User: The target is a putative tail fiber protein from Enterobacterales, containing a gp53-like C-terminal domain.

Target sequence: MPFARYFCIFINVGLGETIDKASGAMQKSANGSDISDVSAFRNALQLGTAATRDVGADNASKLLDLDSFRSMMSGNGYIYIPCIATTGNPVQLMLQWGTVATQKGVDAGYALPFAFPYAGLFATGNRGTSGYNAAMNVRIASRTHISIQNWSPSGEGTEDCCFIALGY

Starting minibinder: NIPEEDMSPKELFAHRFAEARAAGNLSPNIVHGIAIIALLAPFASPEQKRQARALDDRLRALMQSENYDPEEAERILAQMEAVLNQ

Predicted structure:
Amino acid sequence: MPFARYFCIFINVGLGETIDKASGAMQKSANGSDISDVSAFRNALQLGTAATRDVGADNASKLLDLDSFRSMMSGNGYIYIPCIATTGNPVQLMLQWGTVATQKGVDAGYALPFAFPYAGLFATGNRGTSGYNAAMNVRIASRTHISIQNWSPSGEGTEDCCFIALGY
Amino acid sequence: NIPEEDMSPKELFAHRFAEARAAGNLSPNIVHGIAIIALLAPFASPEQKRQARALDDRLRALMQSENYDPEEAERILAQMEAVLNQ
Repeated sequence: MPFARYFCIFINVGLGETIDKASGAMQKSANGSDISDVSAFRNALQLGTAATRDVGADNASKLLDLDSFRSMMSGNGYIYIPCIATTGNPVQLMLQWGTVATQKGVDAGYALPFAFPYAGLFATGNRGTSGYNAAMNVRIASRTHISIQNWSPSGEGTEDCCFIALGY
Repeated sequence: NIPEEDMSPKELFAHRFAEARAAGNLSPNIVHGIAIIALLAPFASPEQKRQARALDDRLRALMQSENYDPEEAERILAQMEAVLNQ
């Protein structure tokens, strides 16, 4: 019998509901593209909002992963922390740390180990060696420099200042 | 001229790289500050991100060597710029 006659026989013997259920089922050839309401399907699976978000640090709607946190874990090092600015725009906060050899009795600028892309915000620090306590006045100078006043008596050589600086 | 705070990461990279070349200053701290802009670029495809990271790994190895070569650092930064411009 022609294919059309076989289809009519199925309808006539009361198999119409079976044909409807088969045509309404998810088709292997569609590979999921025949889901008519994707968001309702996700909700039926009890998936949260994470199921629809991309991964990255460049947009507030994205999820973070470890790849979003770039760092250098060394004596002079840094970490970038993905943030949202008050404007709502993504921004990367940089925390860096290290040691600077400072001139005794001098208030001077010193190169940061890592220049901030946009700006320095804050720095603090202390004398980094044991022994008597010498005051170090530490503050950010620019995206590339930290200002350190070493209160040790003037003289030859340097004294280490350990610092932490924040910027972006 | 775009104010620096309004530059995209791609624009900032190019600006900082040109600034460093004009000043003749490819010291390690300046080079690191330029390179990190490429690693944090929000528009990098997965392949661009992988390429930029491979270049940063070479740069980190150069920075930790006793034989820091600013000309090689400049070549690595130029390759990072090319990745950003893909």

Model: Every structure and outcome here comes from computational prediction, and none has been measured in an experiment.

User: What does S8I do to the binder?

Model: Predicted affinity rises. Ser8 sits in a binder loop and has no consistent partner, while Ile8 just reaches the target's Tyr118. A larger nonpolar side chain may suit the edge of that aromatic ring, though the contact is marginal. This mutant becomes the template.

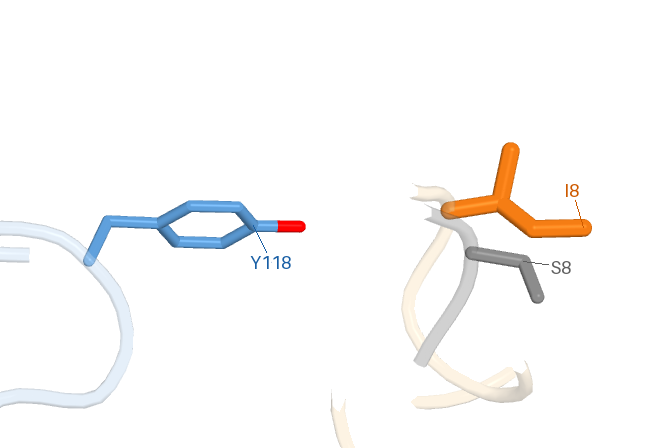
S8I is shown with target Tyr118, with the old side chain in gray, the new one in orange and the target in blue. In every panel, a dashed line is a polar contact in that particular model; the description keeps to bonds found in a majority of the models.

User: How about R16Q/L39P on that template?

Model: Computed binding goes down sharply, and the mutant has no reliable placement on the target. In helix 1, binder Arg16 hydrogen-bonds to the backbone of target Pro117 and lies against target Arg143 despite their like charges. In helix 2, Leu39 rests on target Arg70. Glutamine may be too short to replace the arginine, and proline may distort the helix, but their effects cannot be separated.

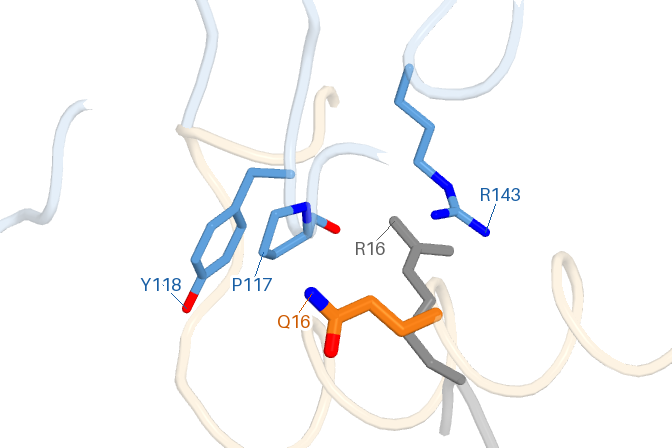
R16Q is overlaid on the template's pose, with target Pro117, Tyr118 and Arg143.

User: What happens with E19R/D56F?

Model: It ranks far lower, so the template stays. Both mutations remove salt bridges: binder Glu19 in helix 1 pairs with target Arg143, and binder Asp56 in helix 3 with target Arg70. No dependable complex emerges for the mutant. Those arginines plausibly favor acidic partners over another positive charge or an aromatic ring, although either mutation could account for the loss.

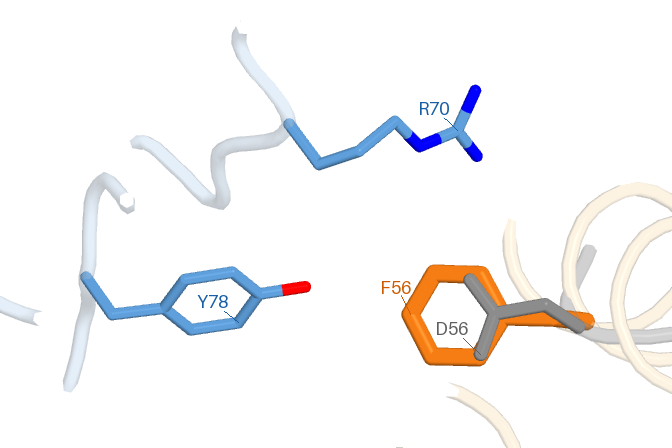
D56F appears with target Arg70 and Tyr78.

User: And P9D/K49R?

Model: The pair is predicted to be strongly deleterious. Binder Pro9, in helix 1, grazes target Tyr118, while Lys49, in helix 3, forms a salt bridge with target Asp67. Aspartate adds charge near a ring, and arginine keeps the positive charge in a different shape. The mutant's position is uncertain, and the old contacts do not readily explain so large a drop.

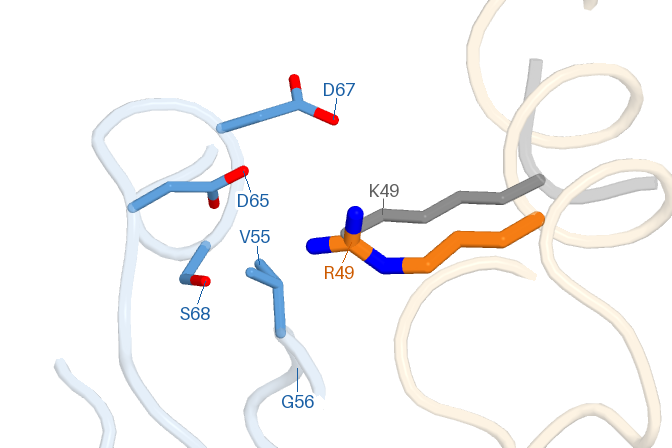
K49R is drawn with target Val55, Gly56, Asp65, Asp67 and Ser68.

User: What does L39R do alone?

Model: Predicted binding is greatly reduced, with no well-defined bound arrangement. Binder Leu39 offers a nonpolar surface to target Arg70. An arginine there would bring two positive charges together, so repulsion is one possible cause and the loss of leucine's packing is another.

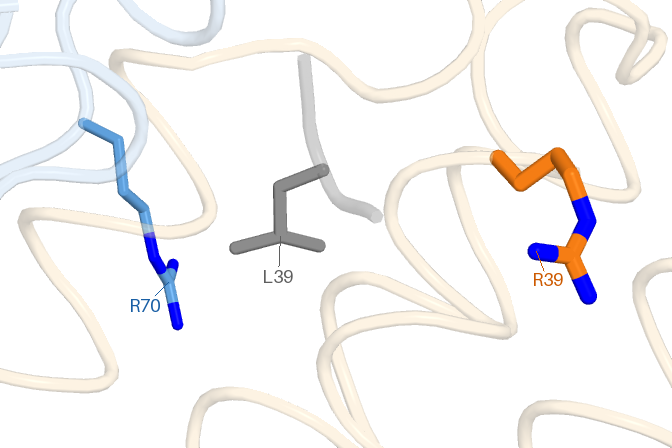
L39R is superimposed on the template's pose beside target Arg70.

User: What about G33R/L39V?

Model: Predicted affinity falls steeply, and the binder cannot be placed with confidence. Gly33, in binder helix 2, lightly contacts target Ala115 and Pro117, where a long arginine may not fit. Valine keeps position 39 nonpolar, but has less reach toward target Arg70 and is less suited to a helix. Either or both could be responsible.

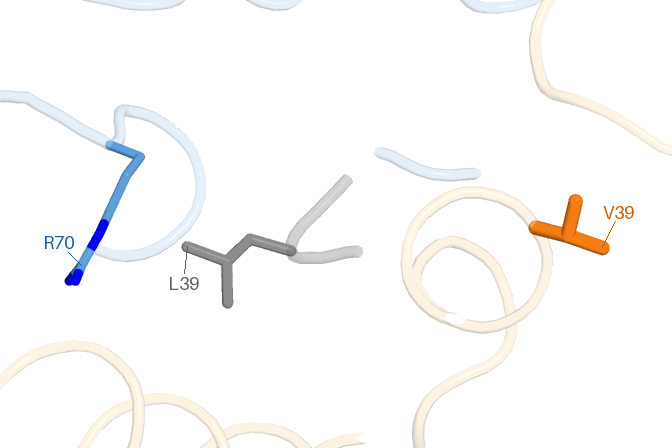
L39V is shown in the template's pose with target Arg70.

User: How does E19P fare?

Model: It ranks much lower and yields no trustworthy complex. Proline cannot make the salt bridge from binder Glu19 to target Arg143, and it lacks the backbone amide hydrogen that would support helix 1. Both mutants that replace Glu19 lose ground, which suggests the charge pair matters, though helix distortion could also explain this result.

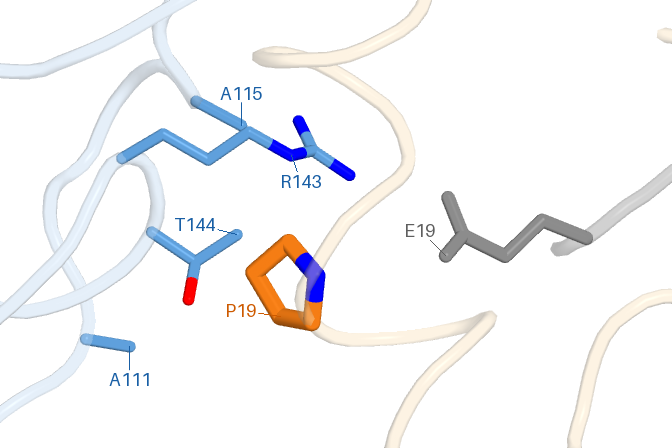
E19P is laid onto the template's pose, with target Ala111, Ala115, Arg143 and Thr144.

User: What is the effect of I8Q/P42Q?

Model: Computed binding goes down. In the template, these binder loop residues both reach the target, Ile8 brushing its Tyr118 and Pro42 resting against its Asp58. The mutant docks differently, and neither glutamine finds a lasting partner. Losing those contacts or proline's rigidity may be the cause. The template keeps Ile8 and Pro42.

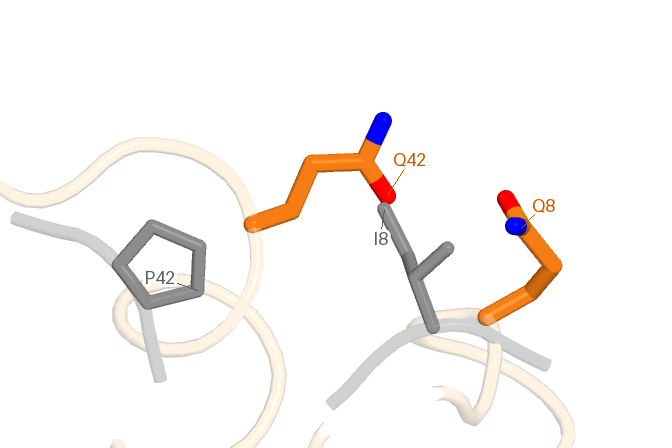
I8Q/P42Q is shown with the old binder laid onto the new pose and no target residue near enough to draw.

User: And P42K by itself?

Model: Predicted binding is reduced. Lysine might seem a natural partner for target Asp58, which binder Pro42 contacts, but there is no reliable structure to support such a salt bridge. Together with the glutamine mutant, this hints that the loop benefits more from proline's constrained shape than from a flexible polar side chain.

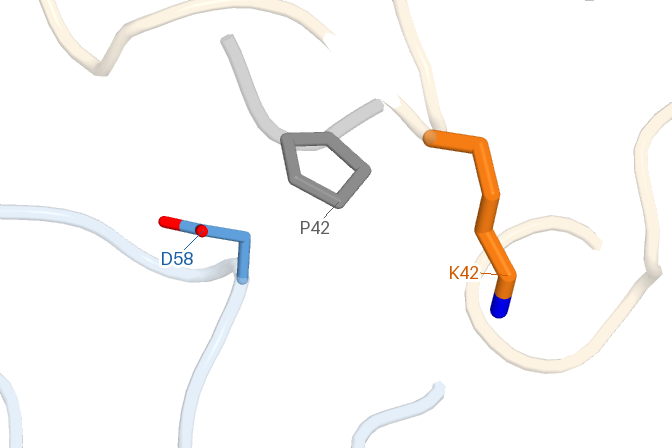
P42K is overlaid on the template's pose with target Asp58.

User: What does N29I do?

Model: It is predicted to be highly deleterious, leaving the binding mode unresolved. Asn29, in binder helix 2, hydrogen-bonds to the backbone of target Leu112, contacts target Pro113 and makes a backbone-to-backbone hydrogen bond with target Ala115. Isoleucine's side chain cannot form hydrogen bonds, and its branching may crowd the close approach of the chains. This target loop seems to need a compact polar partner.

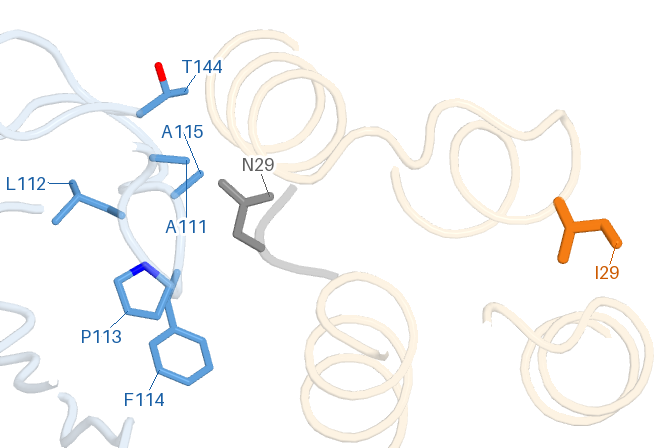
N29I is set in the template's pose among target Ala111, Leu112, Pro113, Phe114, Ala115 and Thr144.

User: How about L39A?

Model: Predicted affinity falls a long way, and no convincing complex forms. Alanine shortens the binder side chain that meets target Arg70 without adding charge or disfavoring the helix. Repulsion therefore cannot explain every loss at position 39. Leucine's size and shape probably matter, either against the target or within the binder's own fold.

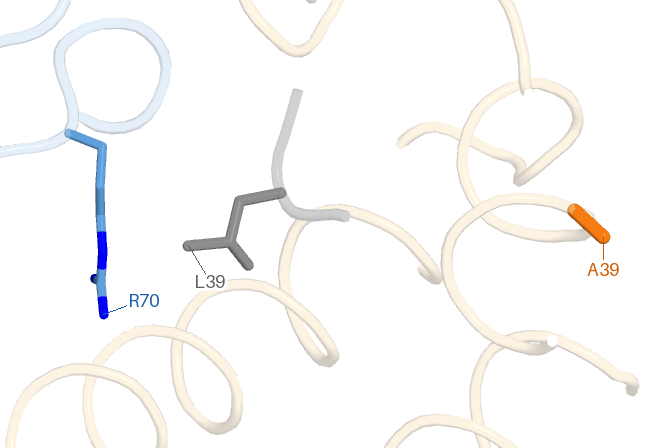
L39A appears in the template's pose next to target Arg70.

User: What happens with I37V/L40Q?

Model: Predicted binding is greatly improved. Both positions lie in binder helix 2. Ile37 sits against target Pro117, which the smaller Val37 only skims. Leu40 contacts target Tyr80 and Gln92, whereas Gln40 keeps just Gln92. Elsewhere, binder His32 gains packing and a hydrogen bond with target Tyr80, and binder Asn29 gains contact with target Phe114.

A smaller residue at 37 and a polar one at 40 may let the helix settle more favorably, but neither can be credited alone. Both join S8I in the template.

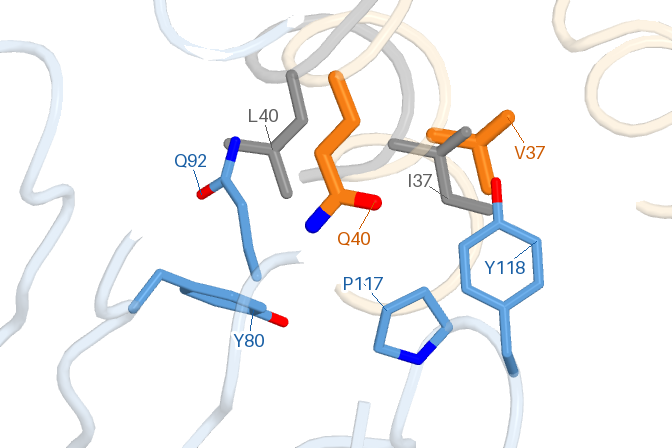
I37V/L40Q is shown with target Tyr80, Gln92, Pro117 and Tyr118.

User: What does L12I/L39R do to this template?

Model: The mutant ranks far lower, with no clear docking position. Leu12, in binder helix 1, lies against target Tyr118, and isoleucine would reshape that contact. Binder Leu39 now only grazes target Arg70. L39R is the likelier cause, given its earlier result alone, and such a faint contact hints that leucine has a structural role.

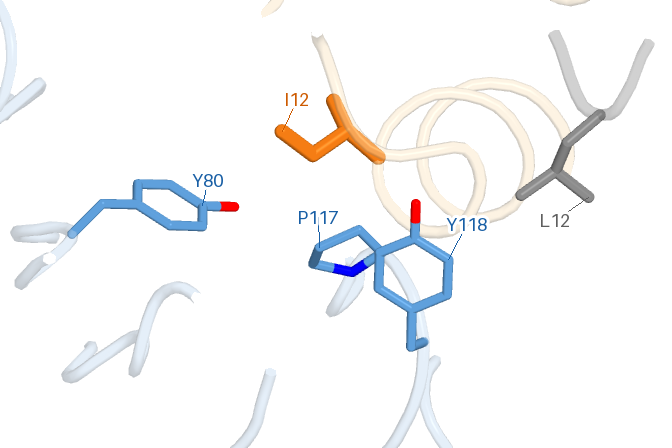
L12I is superimposed on the template's pose with target Tyr80, Pro117 and Tyr118.

User: And L39R/R60F?

Model: Computed binding goes down heavily, and the complex is again uncertain. Arg60, in binder helix 3, hydrogen-bonds to the backbone of target Ser71 and leans on target Met72, though it is also near target Arg70. Phenylalanine would remove that like-charge pairing but forfeit the hydrogen bond. With L39R present, the effect of R60F itself is unknown.

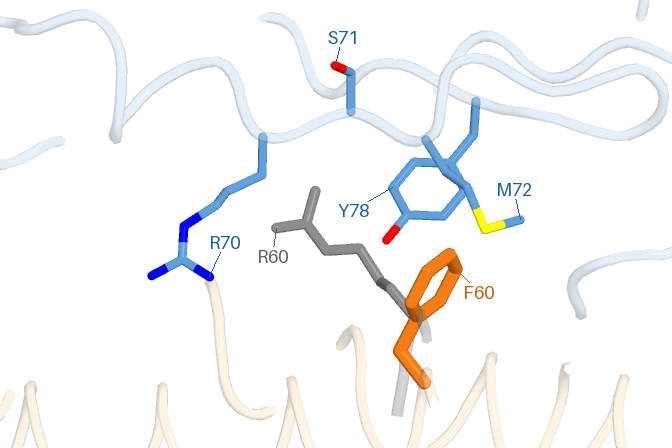
R60F is drawn with target Arg70, Ser71, Met72 and Tyr78.

User: How does L12I/I36A compare?

Model: It is predicted to be beneficial, even though both binder positions lose contact. Ile12 only brushes target Tyr118. In helix 2, Ile36 meets target Tyr80 and Pro117, while Ala36 retains just Pro117. Meanwhile, binder Asn29 trades packing against target Pro113 and Phe114 for packing against Ala115, and gains hydrogen bonds to the backbones of target Ala115 and Thr144.

Less bulk may allow Asn29 to seat better, although neither mutation is isolated. The result also supports L39R as the main problem in L12I/L39R. L12I and I36A are both carried forward.

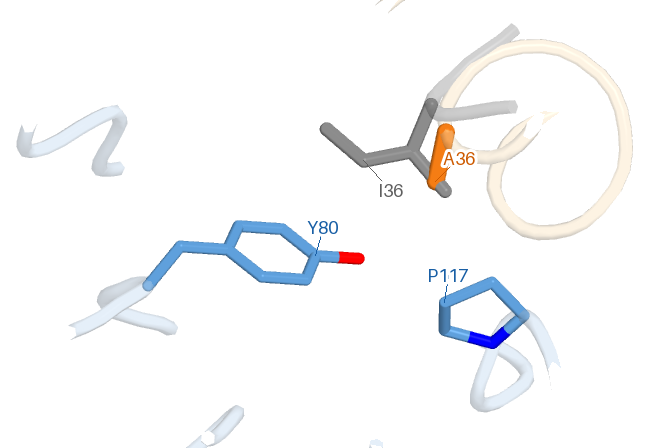
I36A appears with target Tyr80 and Pro117.

User: What about V37Y/A41I?

Model: Predicted affinity falls sharply. In the current template, binder Val37 fits against target Pro117 and Tyr118, and Ala41, in the following loop, just reaches target Asp58. Both mutations add bulk and may hold helix 2 away from the target. Without a credible structure for the mutant, crowding remains an inference.

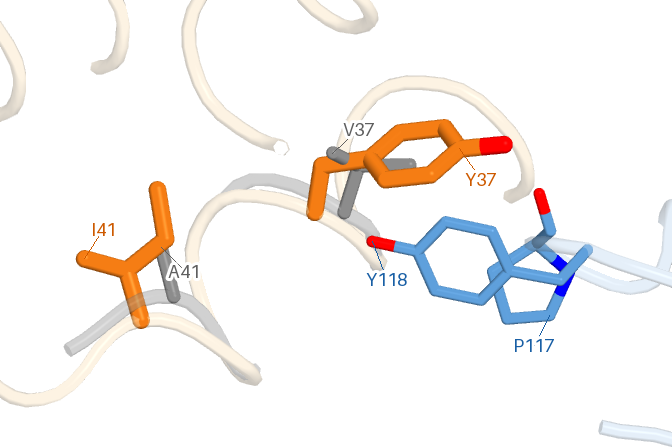
V37Y/A41I is overlaid on the template's pose with target Pro117 and Tyr118.

User: What does G33E do?

Model: It ranks much lower and is not kept. Where binder Gly33 lightly touches target Ala115 and Pro117, Glu33 presses against Ala115 and forms a salt bridge with target Arg143. Binder Arg53 also gains one with target Asp65. However, binder Arg16 loses its packing against Arg143, and binder Asn29 loses its packing and backbone-to-backbone hydrogen bond with Ala115. As may also happen with G33R, a long side chain seems to disturb a close fit, and the new salt bridges do not compensate.

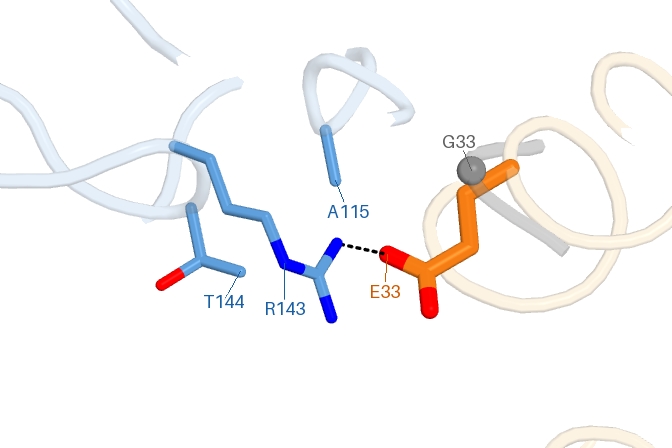
G33E is shown with target Ala115, Arg143 and Thr144.

User: Which design is best overall?

Model: The template carrying S8I/L12I/I36A/I37V/L40Q ranks far higher than the starting design, and its interface is predicted with confidence.

Its sequence is: NIPEEDMIPKEIFAHRFAEARAAGNLSPNIVHGIAAVALQAPFASPEQKRQARALDDRLRALMQSENYDPEEAERILAQMEAVLNQ

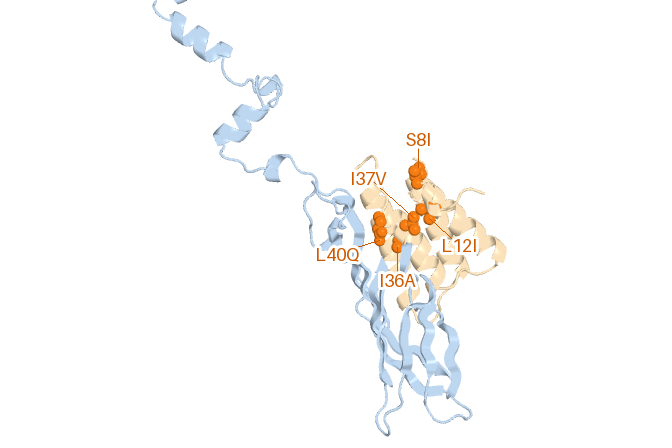
The whole final complex is shown with the target in pale blue, the binder in pale orange and the side chains that differ from the start as orange spheres.

User: What does this target want from a binder?

Model: The predictions favor a close-fitting helix 2. Binder Asn29 supplies a small polar side chain for the backbone of target Leu112, Ala115 and Thr144. Binder His32 sets a ring against target Tyr78, Tyr80, Met94 and Phe114, hydrogen-bonding to Tyr80. Near target Pro117, the favored binder residues are small: Gly33, Ala36 and Val37, followed by polar Gln40 against target Gln92. The evidence for positions 36, 37 and 40 comes only from paired mutations.

Charged binder residues flank this patch. Asp56 and Asp57 pair with target Arg70, Arg53 pairs with target Asp67, and Arg16 and Arg60 hydrogen-bond to the target's backbone, though none is tested alone. The predictions also favor the binder's Ile8, Glu19, Leu39 and Pro42, even though they are not among the main final contacts.

They disfavor proline substitutions within helices, a nonpolar replacement for Asn29, and added bulk facing target Ala115 and Pro117. An extra salt bridge is not expected to help if it costs the close backbone fit around binder Asn29.